# Editing a minibinder against a Paenibacillus regulator

The target is a helix-turn-helix transcriptional regulator from Paenibacillus.

Target sequence, possibly one domain of the protein: MNQHSGEIITVPEMARRMKIRKQAAYDMVEEPGFPIYNIGGSRGKRVLWPEPLEWLKENKPGAI

Starting binder: SLEKEVKQNANELLEPDEPEKVKENRAYVDPEKFREFARLMSKREVLIFYYALRYILEKKRKKMSPSEVEQTKKNIKIFKEVLKEKNQ

Predicted starting complex, target first:
Amino acid sequence: MNQHSGEIITVPEMARRMKIRKQAAYDMVEEPGFPIYNIGGSRGKRVLWPEPLEWLKENKPGAI
Amino acid sequence: SLEKEVKQNANELLEPDEPEKVKENRAYVDPEKFREFARLMSKREVLIFYYALRYILEKKRKKMSPSEVEQTKKNIKIFKEVLKEKNQ
């Protein structure tokens, strides 16, 4: 099923969806191995939702 | 218009939200994964980002490190290739 992939969002939007503070989201996307995409520039970071949830399951068990 | 969206997106990409000092390897993705990511964008989104990155290289290069310039050039090339795919 593909309904859980394919939505490109910003780091602040990821923070809203995960119900975490914006700074915590920026810290998370800097973790080694986090699935972050950088288009370019200082604000070009994007995530492919919901890849961060799968990353958490594999790298931070119990967090979700 | 497209030109207005390109400038707006380029300015948004250039807005400093974080200090430059946290730019090491954390934001890089395998080029093939980035290409697949770009393929998920609409044709209009690819076109806007393609030209926004070209605008940045042309007008704002002084604000970029050498590694940022190289990465931007790689991403421009990927967007150009994906745009060609979508035009067929």
């Amino acid at each position: 099923m593909n309904q859980h992939s394919g939505e490109i969002i910003t780091v602040p939007e990821m923070a809203r969806r995960m119900k975490i503070r914006k700074q915590a989201a920026y810290d998370m996307v800097e973790e080694p191995g986090f699935p972050i995409y950088n288009i370019g520039g200082s604000r070009g970071k994007r995530v492919l939702w919901p890849e961060p949830l799968e990353w958490l399951k594999e790298n931070k068990p119990g967090a979700i | 218009s497209l030109e207005k969206e390109v400038k707006q997106n380029a300015n948004e990409l250039l807005e400093p939200d974080e200090p430059e000092k946290v730019k090491e390897n954390r934001a890089y993705v395998d080029p093939e994964k980035f290409r697949e990511f770009a393929r998920l964008m609409s044709k209009r989104e690819v076109l806007i980002f393609y030209y926004a990155l070209r605008y940045i290289l042309e007008k704002k290069r002084k604000k970029m490190s050498p590694s940022e310039v190289e990465q931007t050039k790689k991403n421009i090339k990927i967007f150009k290739e994906v745009l060609k795919e979508k035009n067929q």

All structures and binding outcomes here are computed predictions, with no experiment behind them.

## 1. L13I+F37V

True or false: L13I+F37V weakens predicted binding. True, so the starting design remains the running best.

At the start, binder L13 makes backbone hydrogen bonds with target S42 and R43, while binder F37, in helix 2, rests against target I8 and Y37. The variant has no reliable pose. Valine may be too small to replace the ring, but either edit could be responsible.

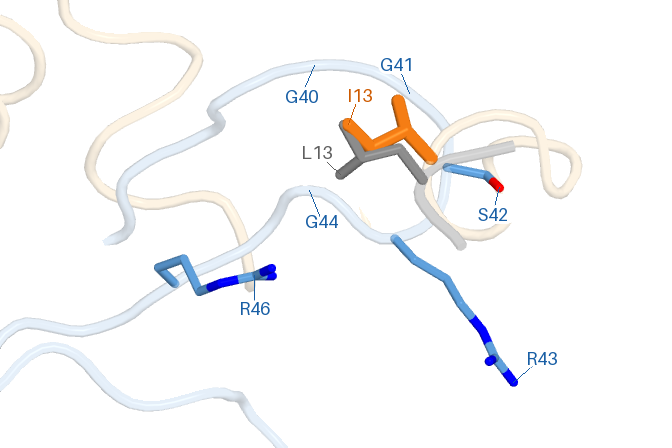
L13I near target S42 and R43, with the old side chain gray, the new one orange and target residues blue. Dashes in these pictures mark polar contacts in a single prediction; the text goes by what most predictions agree on, which may be fewer bonds.

## 2. P16I

What happens if we go with P16I? Predicted binding improves, and the edit is carried forward.

The binder's loop proline has no stable target contact, and isoleucine only grazes target R43. The binder shifts, losing the backbone hydrogen bond between its L13 and target R43. These contacts don't explain the gain, though removing a rigid proline may let the loop settle differently.

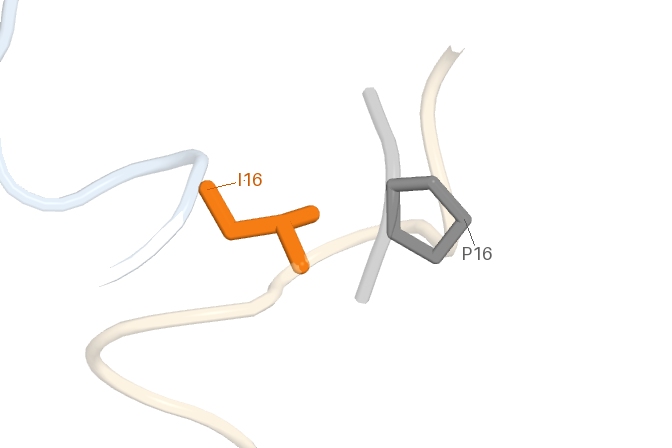
P16I, with no target residue near enough to draw.

## 3. K33R+L40T

Is K33R+L40T worse at binding than the running best? Yes, it is predicted to be far worse, and is dropped.

Both edits sit in binder helix 2, where K33 brushes target Y37 and L40 leans on target L48. The variant cannot be placed with confidence. Arginine preserves the charge, whereas threonine is shorter and more polar than leucine, which makes L40T the likelier suspect.

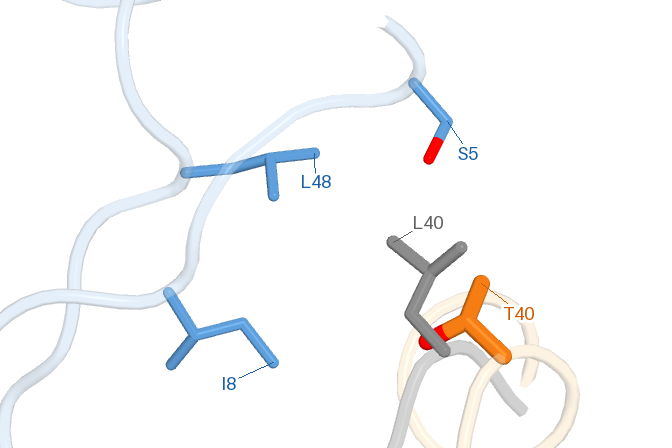
L40T beside target S5, I8 and L48.

## 4. E24D+Q71L

Is E24D+Q71L a weaker or stronger partner for the target? Stronger, by prediction, and it becomes the running best.

Binder loop position 24 has no lasting target contact either way. In helix 4, Q71 has none either, but L71 lies against target N38. Binder V29 and F34 also gain packing around target P35 and Y37. Leucine's new contact is a plausible cause, though the edits are not separated.

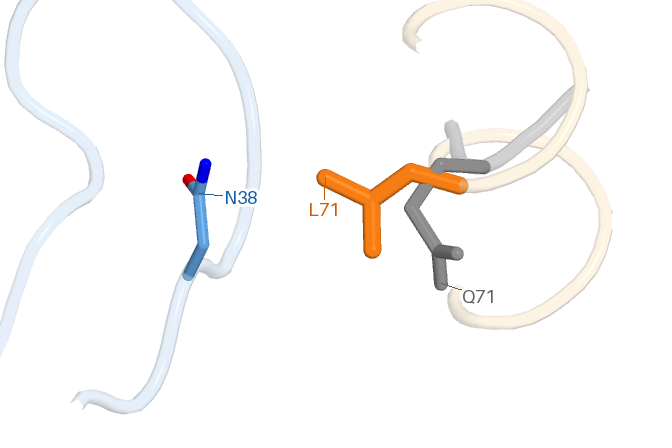
Q71L beside target N38.

## 5. K33R+F49Y

True or false: K33R+F49Y makes a weaker binder. False: it is modelled as stronger, and both edits stay.

In the running best, binder K33 now packs against and hydrogen-bonds to target Y37, and forms a salt bridge with target E51. Arginine keeps all of this. In binder helix 3, Y49 retains phenylalanine's contact with target I39 and adds a hydrogen bond to target R46. Either edit may help, and arginine's acceptance here points further toward L40T in variant 3.

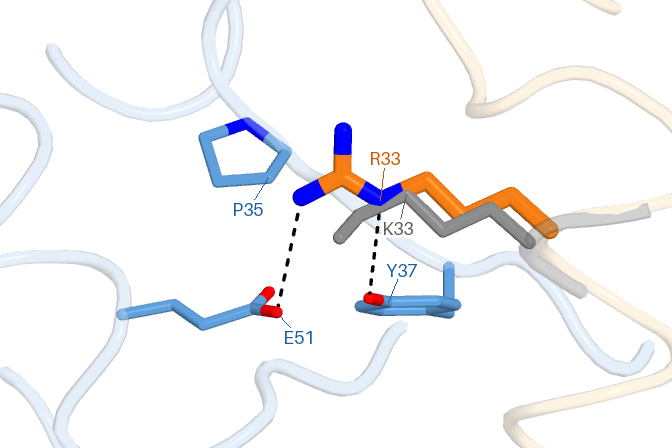
K33R with target P35, Y37 and E51.

## 6. L40T+K63E

What does L40T+K63E do to binding? It weakens in the prediction, so neither edit is kept.

Binder T40 loses leucine's packing against target L48. In binder helix 3, E63 skims target S42, where lysine had no steady contact. The pose moves, with binder L13 gaining contacts while binder Y28 lets go of target N38. Lost hydrophobic packing may outweigh the gains.

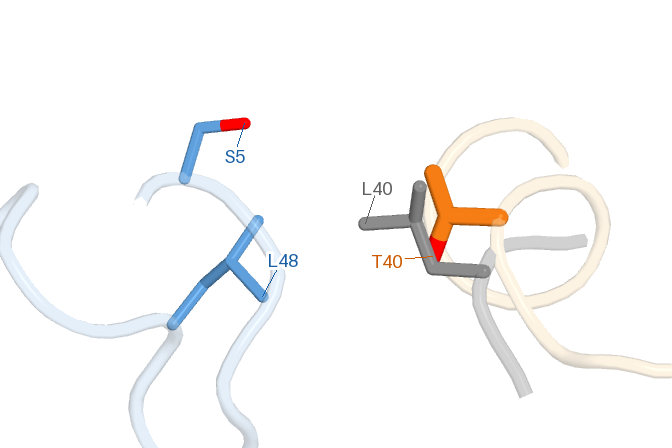
L40T with target S5 and L48.

## 7. Y28S+F37M

Does Y28S+F37M bind worse than the running best? Yes, much worse as computed, and it is discarded.

Binder loop residue Y28 lies across target I36, N38 and K45 and hydrogen-bonds to N38; serine keeps only I36. Binder M37 still meets target I8 and Y37 but trades R46 for I39 and L48. The binder shifts, and its V29 loses a backbone hydrogen bond to target I36. The two rings may help hold this region in place.

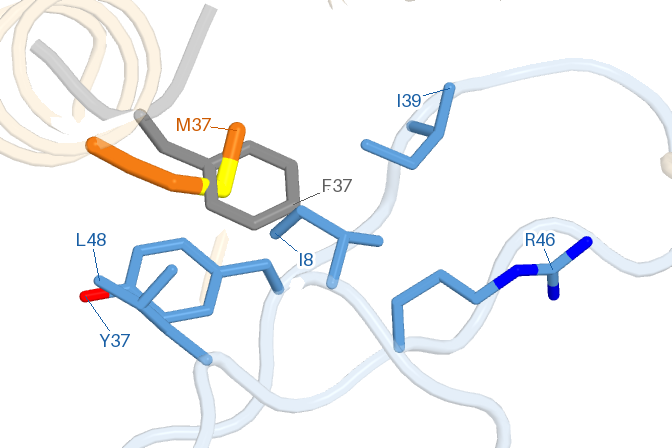
F37M among target I8, Y37, I39, R46 and L48.

## 8. E15K+E18P

Is E15K+E18P a weaker or stronger partner? Far weaker, the prediction says, and the running best stands.

These binder loop glutamates only graze the target around S42. K15 remains marginal, and P18 has no stable contact. Elsewhere, binder Y28 and V29 lose hydrogen bonds to target N38 and I36. Perhaps a positive charge near target R43 is unwelcome, or proline distorts the loop.

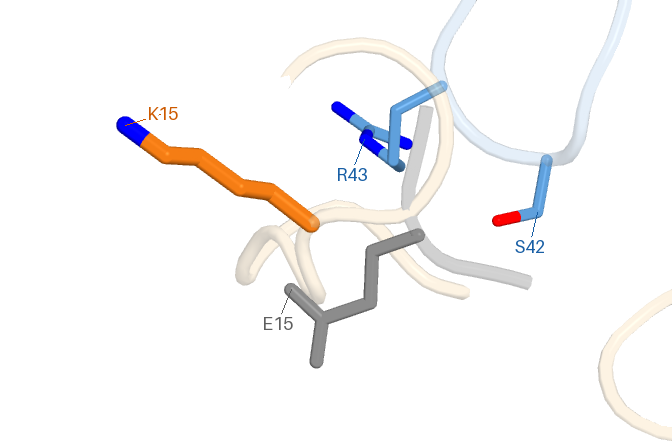
E15K near target S42 and R43.

## 9. D17Q+I56N

True or false: D17Q+I56N weakens binding. False: predicted binding strengthens, making this the running best.

Binder loop position 17 has no steady contact before or after, and N56 in helix 3 gives up isoleucine's faint touch on target G41. Binder L13, however, gains packing against target I39 and a backbone hydrogen bond with target R43, while binder L53 leaves target G40. The benefit looks indirect.

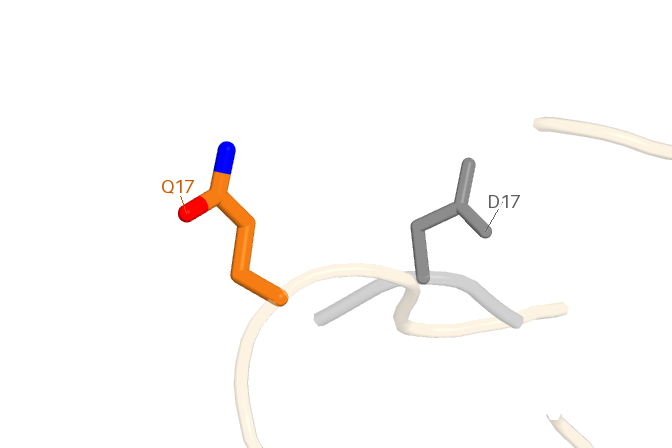
D17Q, with no target residue close enough to show.

## 10. L14S

What happens with L14S? Modelled binding gets weaker, so leucine stays.

Binder L14 sits in a loop against target G41, a contact that serine loses. The pose changes, and neighbouring L13 gives up the contacts it has just gained. Glycine leaves its backbone exposed, and a large nonpolar side chain probably covers that surface better than a small polar one.

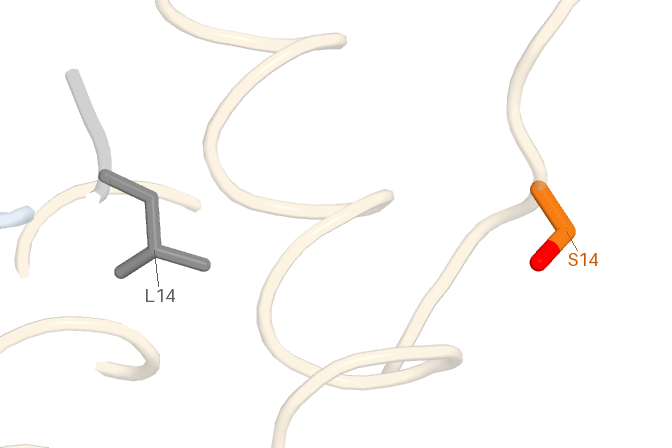
L14S, with no target residue within drawing range.

## 11. L40T

Is L40T alone worse than the running best? Yes, its predicted binding is far worse, and it is set aside.

Binder L40 packs against target S5 and L48, whereas threonine scarcely reaches them or target I8. Binder M41 also loses target I39. With the edit isolated, the cost belongs to position 40, which appears to need leucine's length and hydrophobicity. That fits variants 3 and 6 too.

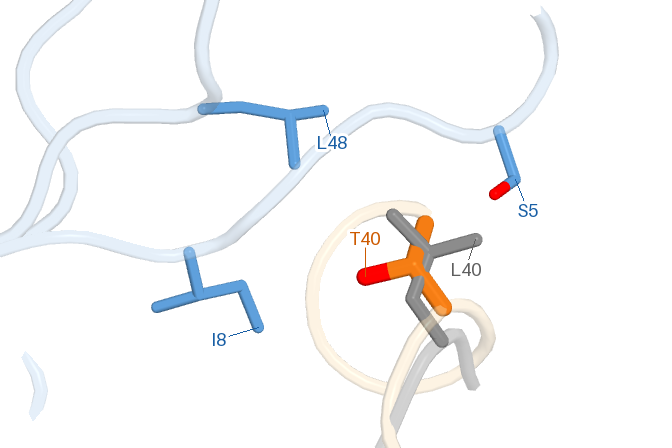
L40T facing target S5, I8 and L48.

## 12. F37L+Y49W

Is F37L+Y49W a weaker or stronger partner? It is expected to be much weaker, and is not kept.

Binder F37 contacts target I8, Y37 and R46. Binder Y49 rests on target I39, by now without its hydrogen bond to R46. No dependable pose emerges for the variant. Leucine may underfill one site, or tryptophan may crowd the other.

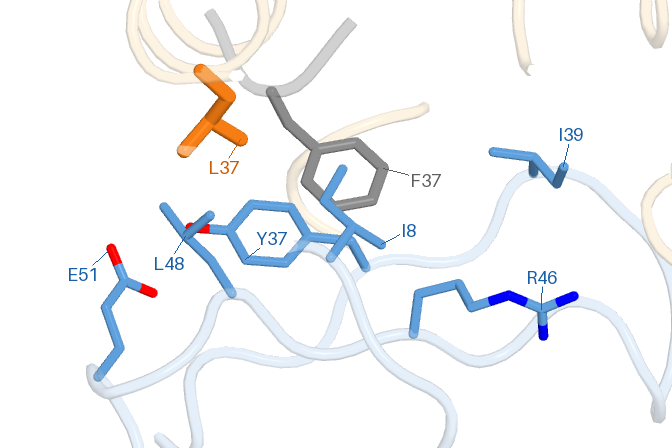
F37L amid target I8, Y37, I39 and R46.

## 13. L13F+E15F

True or false: L13F+E15F makes a weaker binder. True in the prediction, and the running best is unchanged.

Binder L13, in helix 1, touches target I39 and bonds to the backbone of S42 and R43, while binder E15 lies against R43. The pose shifts, and neither phenylalanine holds a target contact. Bulky rings may keep the two backbones from pairing.

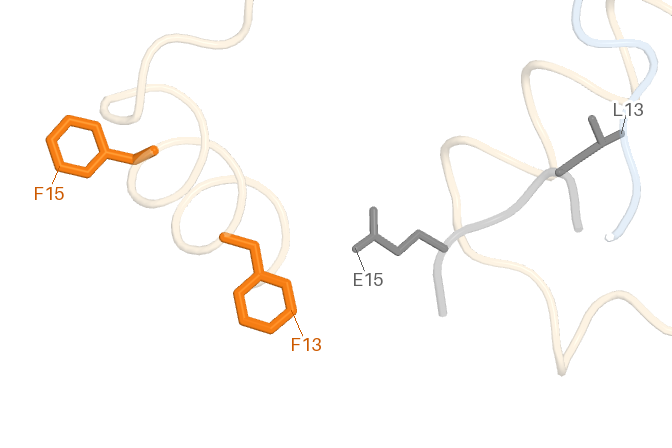
L13F+E15F, with no target residue near enough to appear.

## 14. L14V+F34S

What becomes of binding with L14V+F34S? It is predicted to fall sharply, and both edits are dropped.

Binder L14 covers target G41, and binder F34, in helix 2, spans target Y37, N38 and I39. The variant's placement is too uncertain to read contacts. Serine probably leaves a gap where the ring was, although the shorter valine may also cost something.

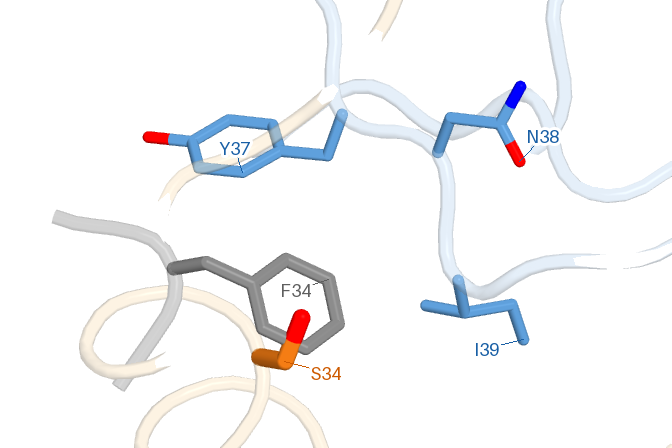
F34S beside target Y37, N38 and I39.

## 15. R33H+F34H

Is R33H+F34H worse at binding than the running best? Yes, far worse as modelled, so it goes no further.

The variant lacks a trustworthy pose. Histidine is shorter than arginine and mostly neutral, so binder position 33 would probably lose its salt bridge to target E51. At binder position 34, it offers target Y37 and I39 a smaller, more polar ring.

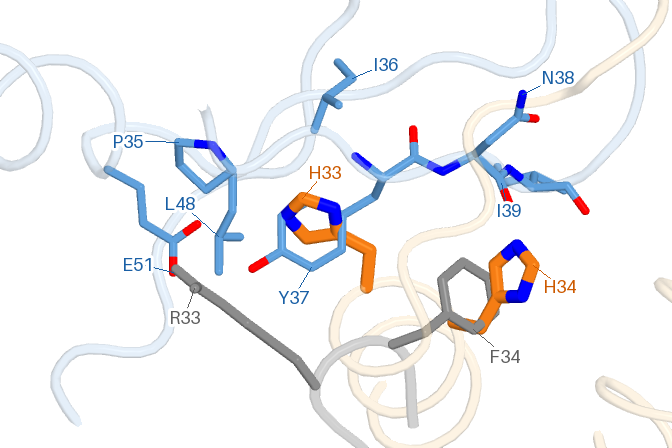
R33H+F34H near target Y37, N38, I39 and E51.

## 16. E15Y+F34Y

Is E15Y+F34Y a weaker or stronger partner? Much weaker, by computation, and neither edit is retained.

Beforehand, binder E15 meets target R43 and binder F34 lies along target Y37 to I39; afterward, the binder cannot be reliably positioned. An added hydroxyl may not fit at position 34, but replacing the glutamate could matter as well.

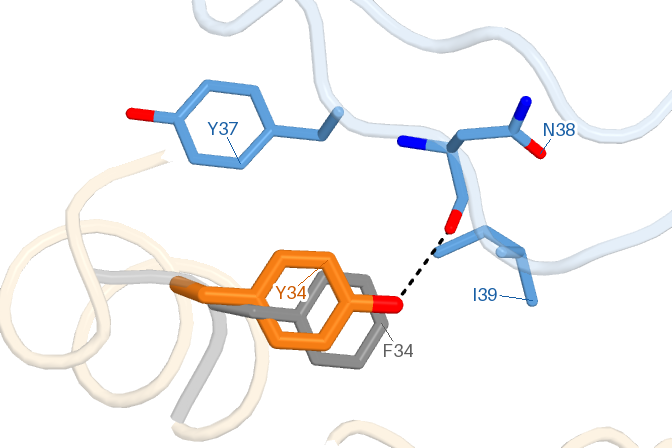
F34Y with target Y37, N38 and I39.

## What does this target want from a binder?

The best design is variant 9, which carries P16I+D17Q+E24D+K33R+F49Y+I56N+Q71L. It is predicted to bind far better than the start, with a confidently modelled interface.

Final binder: SLEKEVKQNANELLEIQEPEKVKDNRAYVDPERFREFARLMSKREVLIYYYALRYNLEKKRKKMSPSEVELTKKNIKIFKEVLKEKNQ

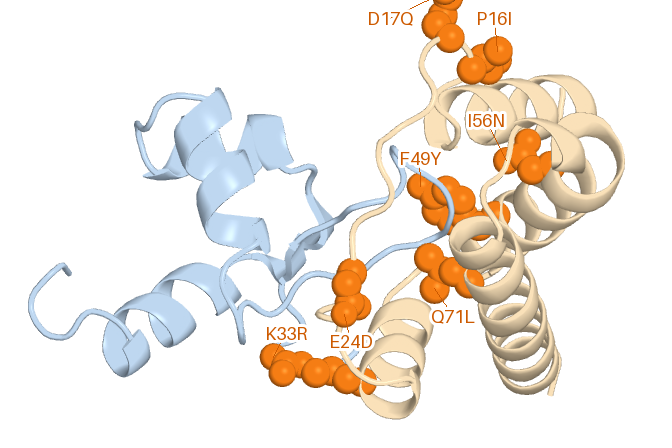
The final complex, with the target pale blue, the binder pale orange and side chains that differ from the start as orange spheres.

The predictions favor nonpolar cover for the target loop around Y37 and I39, and for target strand residues I8 and L48. The binder supplies aromatic F34, F37, Y49 and F79, alongside L40 and M41. Its L14 and L71 extend that cover to target G41 and N38.

They also favor specific polar contacts. A long, positive side chain at binder position 33 reaches target Y37 and E51, and binder Y28 hydrogen-bonds to target N38. Binder L13, V29, E68 and N75 bond to the target loop's backbone, though the last three, like M41 and F79, are never edited.

The clearest things to avoid are small polar replacements for binder L40 and L14, each unfavorable by itself. Every variant altering binder L13, E15, Y28, F34 or F37 also has weaker predicted binding, but those edits come in pairs, so individual blame is uncertain. The predicted gains come from editing positions with little target contact, or from conservative edits that preserve the contacts already there.